# Side-chain changes in a minibinder against a bacterial ABM domain-containing protein

The target, a bacterial ABM domain-containing protein, had the sequence: MNTQPIHVFAKWQVKPAHLETVLGLLPEVVHQSTSEKGNLFYQIHQDNADPNVLILFEGYTDETALQDHRDSHYFQNIVIAQIVPLLEKRELNLTTPMSL

The starting design, a 72-residue minibinder, had the sequence: LKELFEKAFEIMLGLNAKDFLEAFKIFSRAFIDFVDKVEDFDSKEDKDIHEIYKKALKQEEYMKKLYKKENQ

This is the structural model for those sequences.
């Protein structure tokens, strides 16, 4: 079975009026994500030029681990249900790390 | 696309707890795929679809409790 890791790059442009709310939700998201067996890392970065822009870098052991994350209750109830409606824009790139 | 999510949820409401929970996996994956493809979340249609998803999430919580009781 081919078990290549999946690295996720996400960009969240948060609506300015809602930045504090989104930031308040992030600790639980990070805690729950890093507690998953198939999670390799879950890092959230704030853009230096625009504090409303968050850049996420996530690692999963394989496609099954990524799907388990997307099926999780906390992801659906916090990220999809609460955070996404507070974003201006959301970009998502699913990637495989290259061996260079 | 709103009509598709509305009809799917209406059909799901007629299911027993076990079948609702199985159908919800497909429903939620379809919604998450929709969210991944939307550049801009400001349209009324997109917001209405999101409200349908939130109702389905609440129903799924109820169905989980019901399923647990049936299996105690």

The site combined a helical stretch of the target, from Gln67 to Pro85, with a strand bearing Arg90 and a loop bearing Lys15. Target Ile80, Val84 and Pro85 offered nonpolar surface, while Arg70 and Asp71 offered charges. The binder faced them with helix 2, helix 3 and the connecting loop. All structures and outcomes described here were computed predictions, not laboratory measurements. Each variant was built on the running best, initially the starting design, and its changes were kept only if it ranked higher.

## The helical face and the connecting loop

The Phe31→Tyr, His50→Asn form of the binder was predicted to grip the target less tightly. Binder Phe31, in helix 2, had rested on target Ile80, while His50, in binder helix 3, had hydrogen-bonded to that residue's backbone and touched target Ala81 and Pro85. The variant could not be placed reliably, and neither change could be singled out.

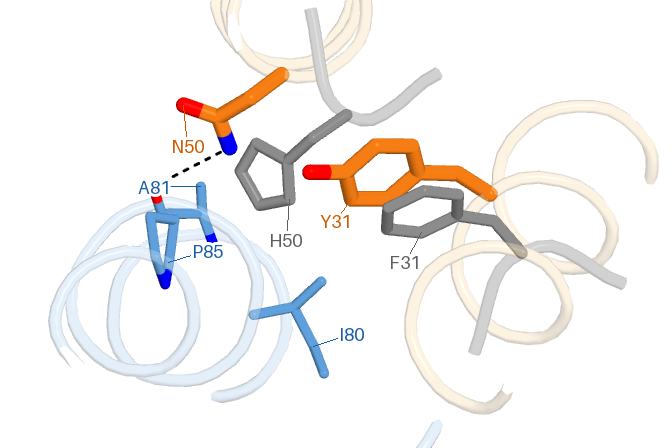
His50→Asn and Phe31→Tyr near target Ile80, Ala81 and Pro85, with old side chains gray, new ones orange and target residues blue. Only one of the repeated predictions is pictured each time, with dashes for its possible hydrogen bonds; the text counts only contacts that most of the models share.

After Phe24→Leu, Val35→Ala and Val38→Leu, the binder showed a large loss in predicted affinity. Binder Val35, in helix 2, had lain against target Val84, whereas the other two residues only grazed the target. Shortening it may have removed useful nonpolar contact, although no dependable structure emerged to support this.

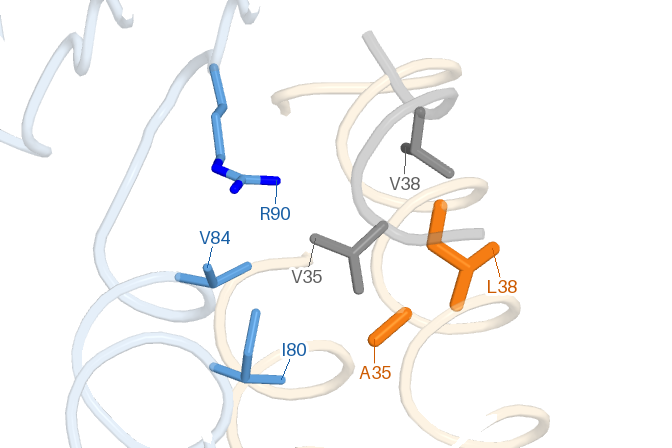
Val35→Ala and Val38→Leu, laid onto the earlier pose, with target Ile80, Val84 and Arg90.

Against the target, the Leu57→Glu variant was predicted to perform far worse than the running best. The leucine, in binder helix 3, had leaned on target Gln76 and Asn77. The new arrangement was uncertain, but partly burying a carboxylate without a countercharge would plausibly be costly.

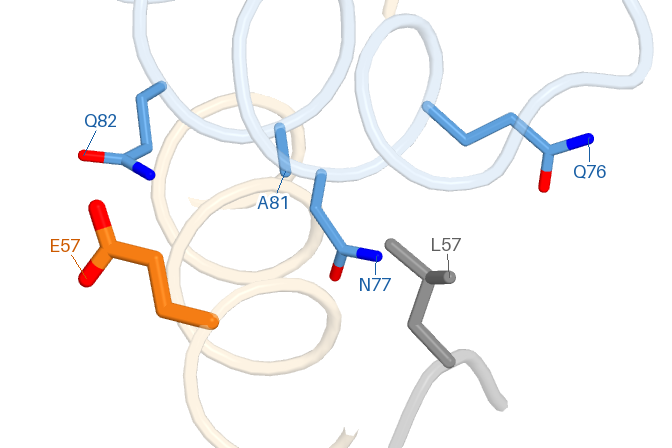
Leu57→Glu, laid onto the earlier pose, with target Gln76, Asn77, Ala81 and Gln82.

Relative to the running best, Glu39→Asp, Phe41→Val and Tyr53→Thr greatly weakened the modelled association. In the binder's loop, Glu39 had skimmed the target strand and Phe41 had covered target Val84. Binder Tyr53, in helix 3, had met target Gln76 and Ile80. Exchanging aromatic rings for short branched side chains probably left gaps, though the complex was poorly defined.

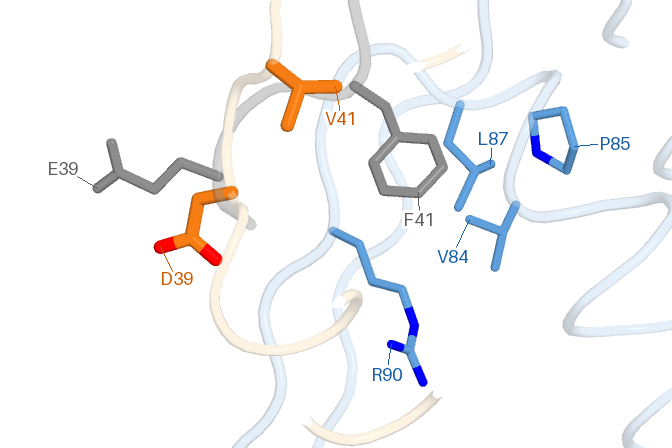
Glu39→Asp and Phe41→Val, laid onto the earlier pose, with target Val84, Pro85, Leu87 and Arg90.

The complex with the Arg29→Leu, Val38→Gln variant was computed to be less tight than that of the running best. Binder Arg29, in helix 2, had lain along target Gln67 and formed a salt bridge with target Asp71, which leucine cannot do. Without a trustworthy pose, an effect of the peripheral change at position 38 could not be excluded.

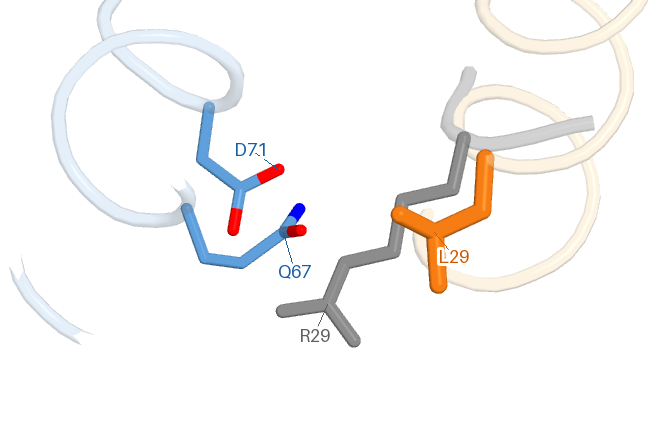
Arg29→Leu beside target Gln67 and Asp71.

## Around target Gln76 and Ile80

The Tyr53→Phe form was predicted to grip the target far more tightly, and became the running best. Removing the hydroxyl ended a hydrogen bond to target Gln76, but the ring lay against both that residue and target Ile80. Binder Ser28 now hydrogen-bonded to the glutamine, and binder Leu57 reached target His73. A nonpolar ring apparently suited this spot, with serine meeting the glutamine's polar needs.

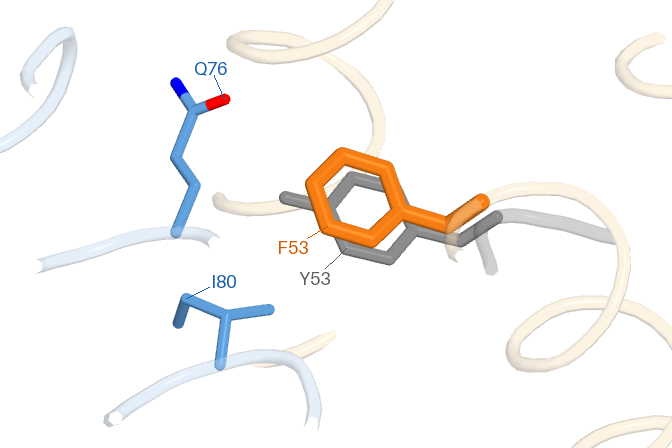
Tyr53→Phe beside target Gln76 and Ile80.

After Phe24→Tyr and Phe31→Tyr, the binder showed a large gain in predicted affinity, and both helix 2 changes were carried forward. Binder Tyr24 hydrogen-bonded to target Gln76, which phenylalanine had only brushed, while binder Tyr31 stayed on target Ile80. Binder Phe41 gained target Pro85, although the binder's His50 lost its backbone bond and its Leu57 left target His73. The new hydrogen bond offered a plausible explanation, but neither change was tested alone.

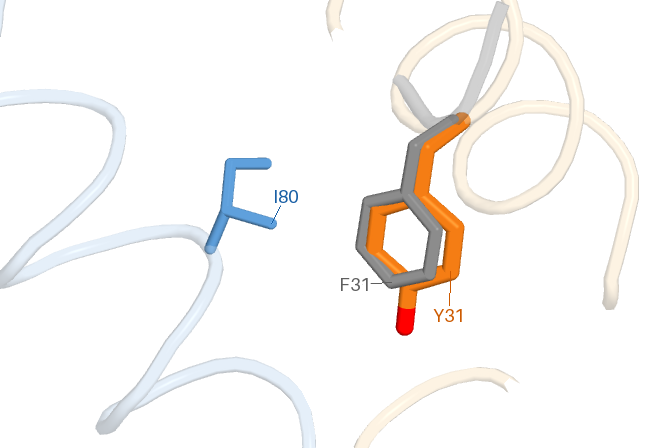
Phe31→Tyr beside target Ile80.

## The charged residues and their nonpolar neighbours

The Arg29→Phe variant was expected to perform worse than the running best. The ring retained contact with target Gln67 but could not pair with target Asp71, and binder Asp33 lost its salt bridge to target Arg70. This isolated change suggested that bulk could not replace the arginine's charge.

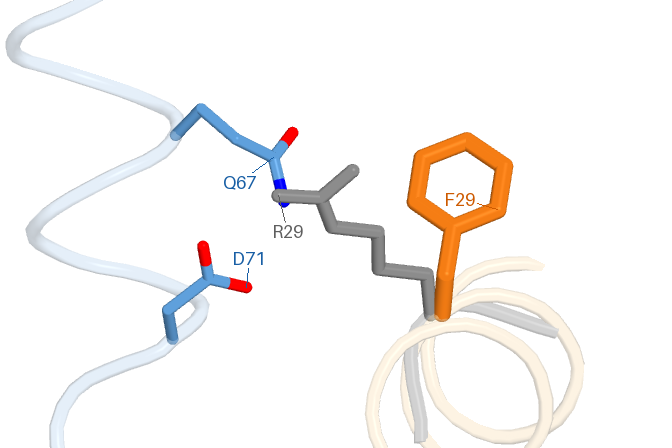
Arg29→Phe beside target Gln67 and Asp71.

Asp40→Thr and Asp42→Lys together sharply weakened the predicted association. In the binder's loop, Asp40 had scarcely reached target Glu88, but Asp42 had paired with target Lys15. Placing lysine opposite lysine may have turned attraction into repulsion, though no reliable geometry was obtained.

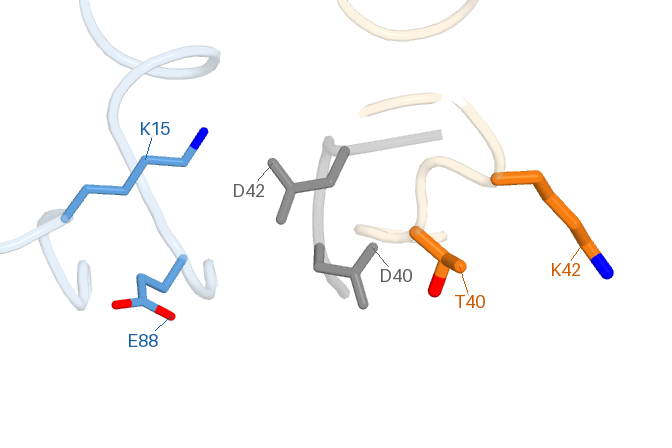
Asp42→Lys and Asp40→Thr, laid onto the earlier pose, with target Lys15 and Glu88.

The complex with the Arg29→Ile, Phe53→Val variant was modelled as much less tight. Its structure remained uncertain, but isoleucine lacked the charge to pair with target Asp71, and valine offered less surface than the ring had to target Gln76 and Ile80. Either loss could have contributed.

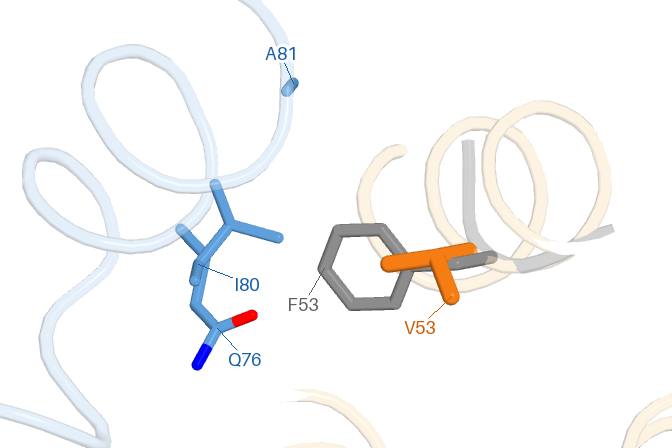
Phe53→Val near target Gln76, Ile80 and Ala81.

The Asp36→Gln, Phe53→Thr form was predicted to hold the target far less tightly. Binder Asp36, in helix 2, had bridged target Arg70 and Arg90 and touched target Leu92. Neutralizing it while removing the ring over target Ile80 probably harmed both charge pairing and packing, although the variant had no convincing placement.

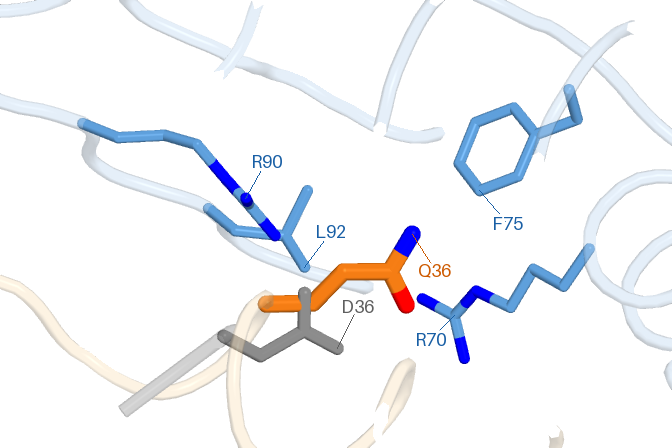
Asp36→Gln near target Arg70, Phe75, Arg90 and Leu92.

After Ile32→Arg, Asp36→Ala and Asp42→Gly, computed affinity fell steeply. Binder Ile32, in helix 2, had nestled among target Arg70, Phe75, Gln76 and Ile80. Arginine found polar partners in target Gln67, Asp71 and the Arg70 backbone, but left Phe75 and Gln76. The salt bridges from binder positions 33, 36 and 42 also vanished, and the new bonds apparently could not compensate.

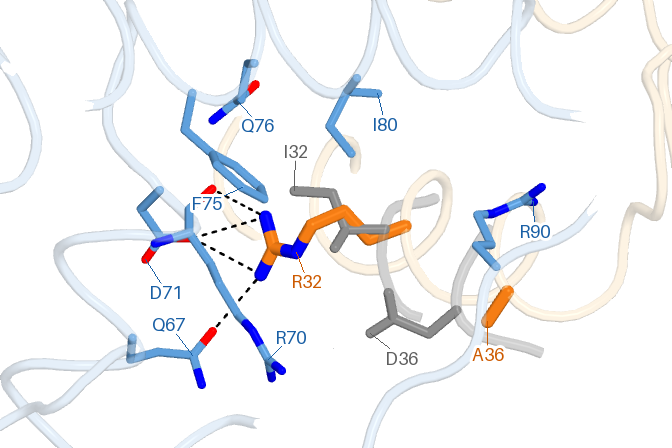
Ile32→Arg and Asp36→Ala among target residues including Gln67, Arg70, Asp71, Phe75 and Arg90.

The Ala17→Pro, Phe41→Tyr variant performed far worse than the running best in the prediction. The binder shifted, and its Tyr41 lost the hold that phenylalanine had on target Val84 and Pro85. Binder position 17, previously without a stable partner, now grazed target His73. Proline may have disturbed helix 2, or the added hydroxyl may have fitted the nonpolar patch poorly.

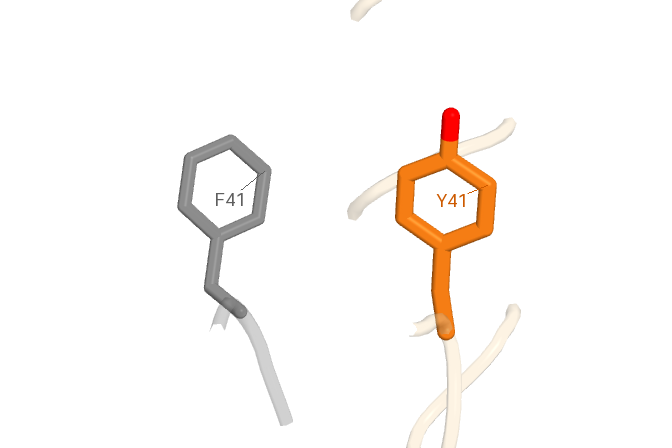
Phe41→Tyr, with the old binder laid onto the new pose.

Relative to the running best, Ile32→Glu and Asp36→Tyr greatly weakened the modelled association. Binder Glu32 paired with target Arg70 and still touched Ile80, but abandoned target Phe75 and Gln76. Binder Tyr36 lay on target Arg90 and Leu92 without the former salt bridges. Moving the negative charge along helix 2 thus seemed a poor trade for the original packing and pairing.

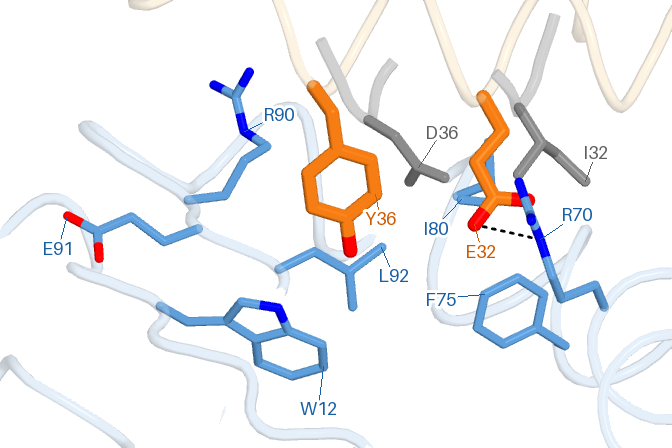
Ile32→Glu and Asp36→Tyr among target residues including Arg70, Phe75, Ile80, Arg90 and Leu92.

## Target Val84, Pro85 and the adjoining strand

The complex with the Glu22→Lys, Asp46→Phe, Glu70→Leu variant was predicted to be tighter, and this variant became the running best. Binder Phe46, in helix 3, covered target Val84 and Pro85, where aspartate had made no lasting contact. Binder Phe41 exchanged target Pro85 for Leu87, Lys89 and Arg90. Broader nonpolar packing was a likely cause, although binder positions 22 and 70, which stayed off the target, may have helped indirectly.

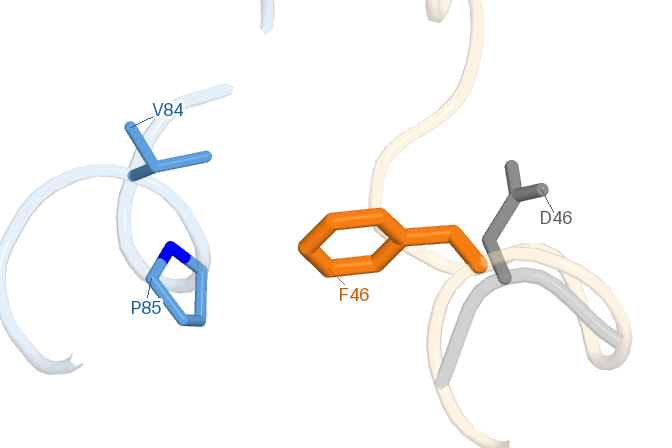
Asp46→Phe beside target Val84 and Pro85.

The Tyr24→Ala, Asp36→Glu, Phe46→Ile form was expected to grip far less tightly. Alanine lost the hydrogen bond to target Gln76, and isoleucine did not engage target Val84 or Pro85. Glutamate paired with target Arg70 and touched Leu92, but no longer bridged to target Arg90. Length and shape thus appeared to matter even where charge or hydrophobicity was preserved, though the effects were inseparable.

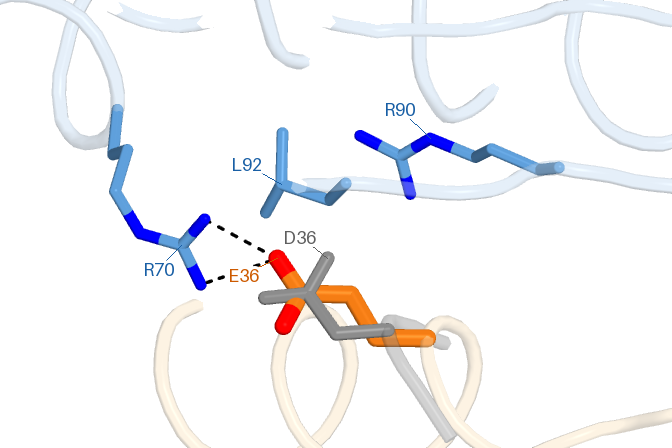
Asp36→Glu near target Arg70, Arg90 and Leu92.

After Arg29→His and Phe41→Gln, the binder showed a large loss in predicted affinity. Histidine hydrogen-bonded to target Gln67 and Asp71 in place of the salt bridge. Glutamine bonded to the backbone of target Val84 and Leu87 but gave up the ring's packing along the strand, and binder Phe46 lost its contacts. Added hydrogen bonds again seemed insufficient compensation.

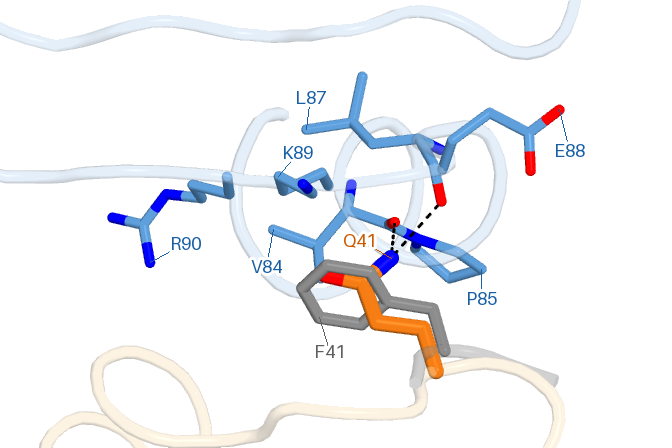
Phe41→Gln among target residues including Val84, Leu87, Lys89 and Arg90.

## The interface as a whole

The best design overall carried Glu22→Lys, Phe24→Tyr, Phe31→Tyr, Asp46→Phe, Tyr53→Phe and Glu70→Leu. It ranked far above the start, and its interface was predicted with confidence.

Its sequence was: LKELFEKAFEIMLGLNAKDFLKAYKIFSRAYIDFVDKVEDFDSKEFKDIHEIFKKALKQEEYMKKLYKKLNQ

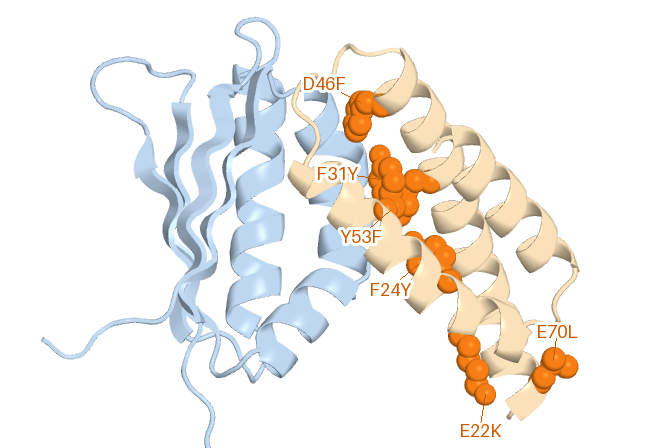
The final complex, with the target pale blue, the binder pale orange and side chains that differ from the start as orange spheres.

The predictions favored broad nonpolar coverage of the target's helical face. The binder supplied Ile32 against target Phe75 and Ile80, the rings of Tyr31 and Phe53 over target Ile80, and Val35, Phe41 and Phe46 around target Val84. Binder Leu57 rested on target Gln76 and Asn77, while the hydroxyls of binder Tyr24 and Ser28 suited that glutamine. Complementary charges were favored around this core: binder Arg29 for target Asp71, binder Asp33 for target Arg70, binder Asp36 for target Arg70 and Arg90, and binder Asp42 for target Lys15.

Single changes gave the clearest guidance, favoring phenylalanine over tyrosine at binder position 53, leucine over glutamate at 57 and arginine over phenylalanine at 29. Less directly, the combined changes argued against charging position 32, replacing the aspartates at 36 and 42, shrinking the aromatic side chains or making position 41 more polar.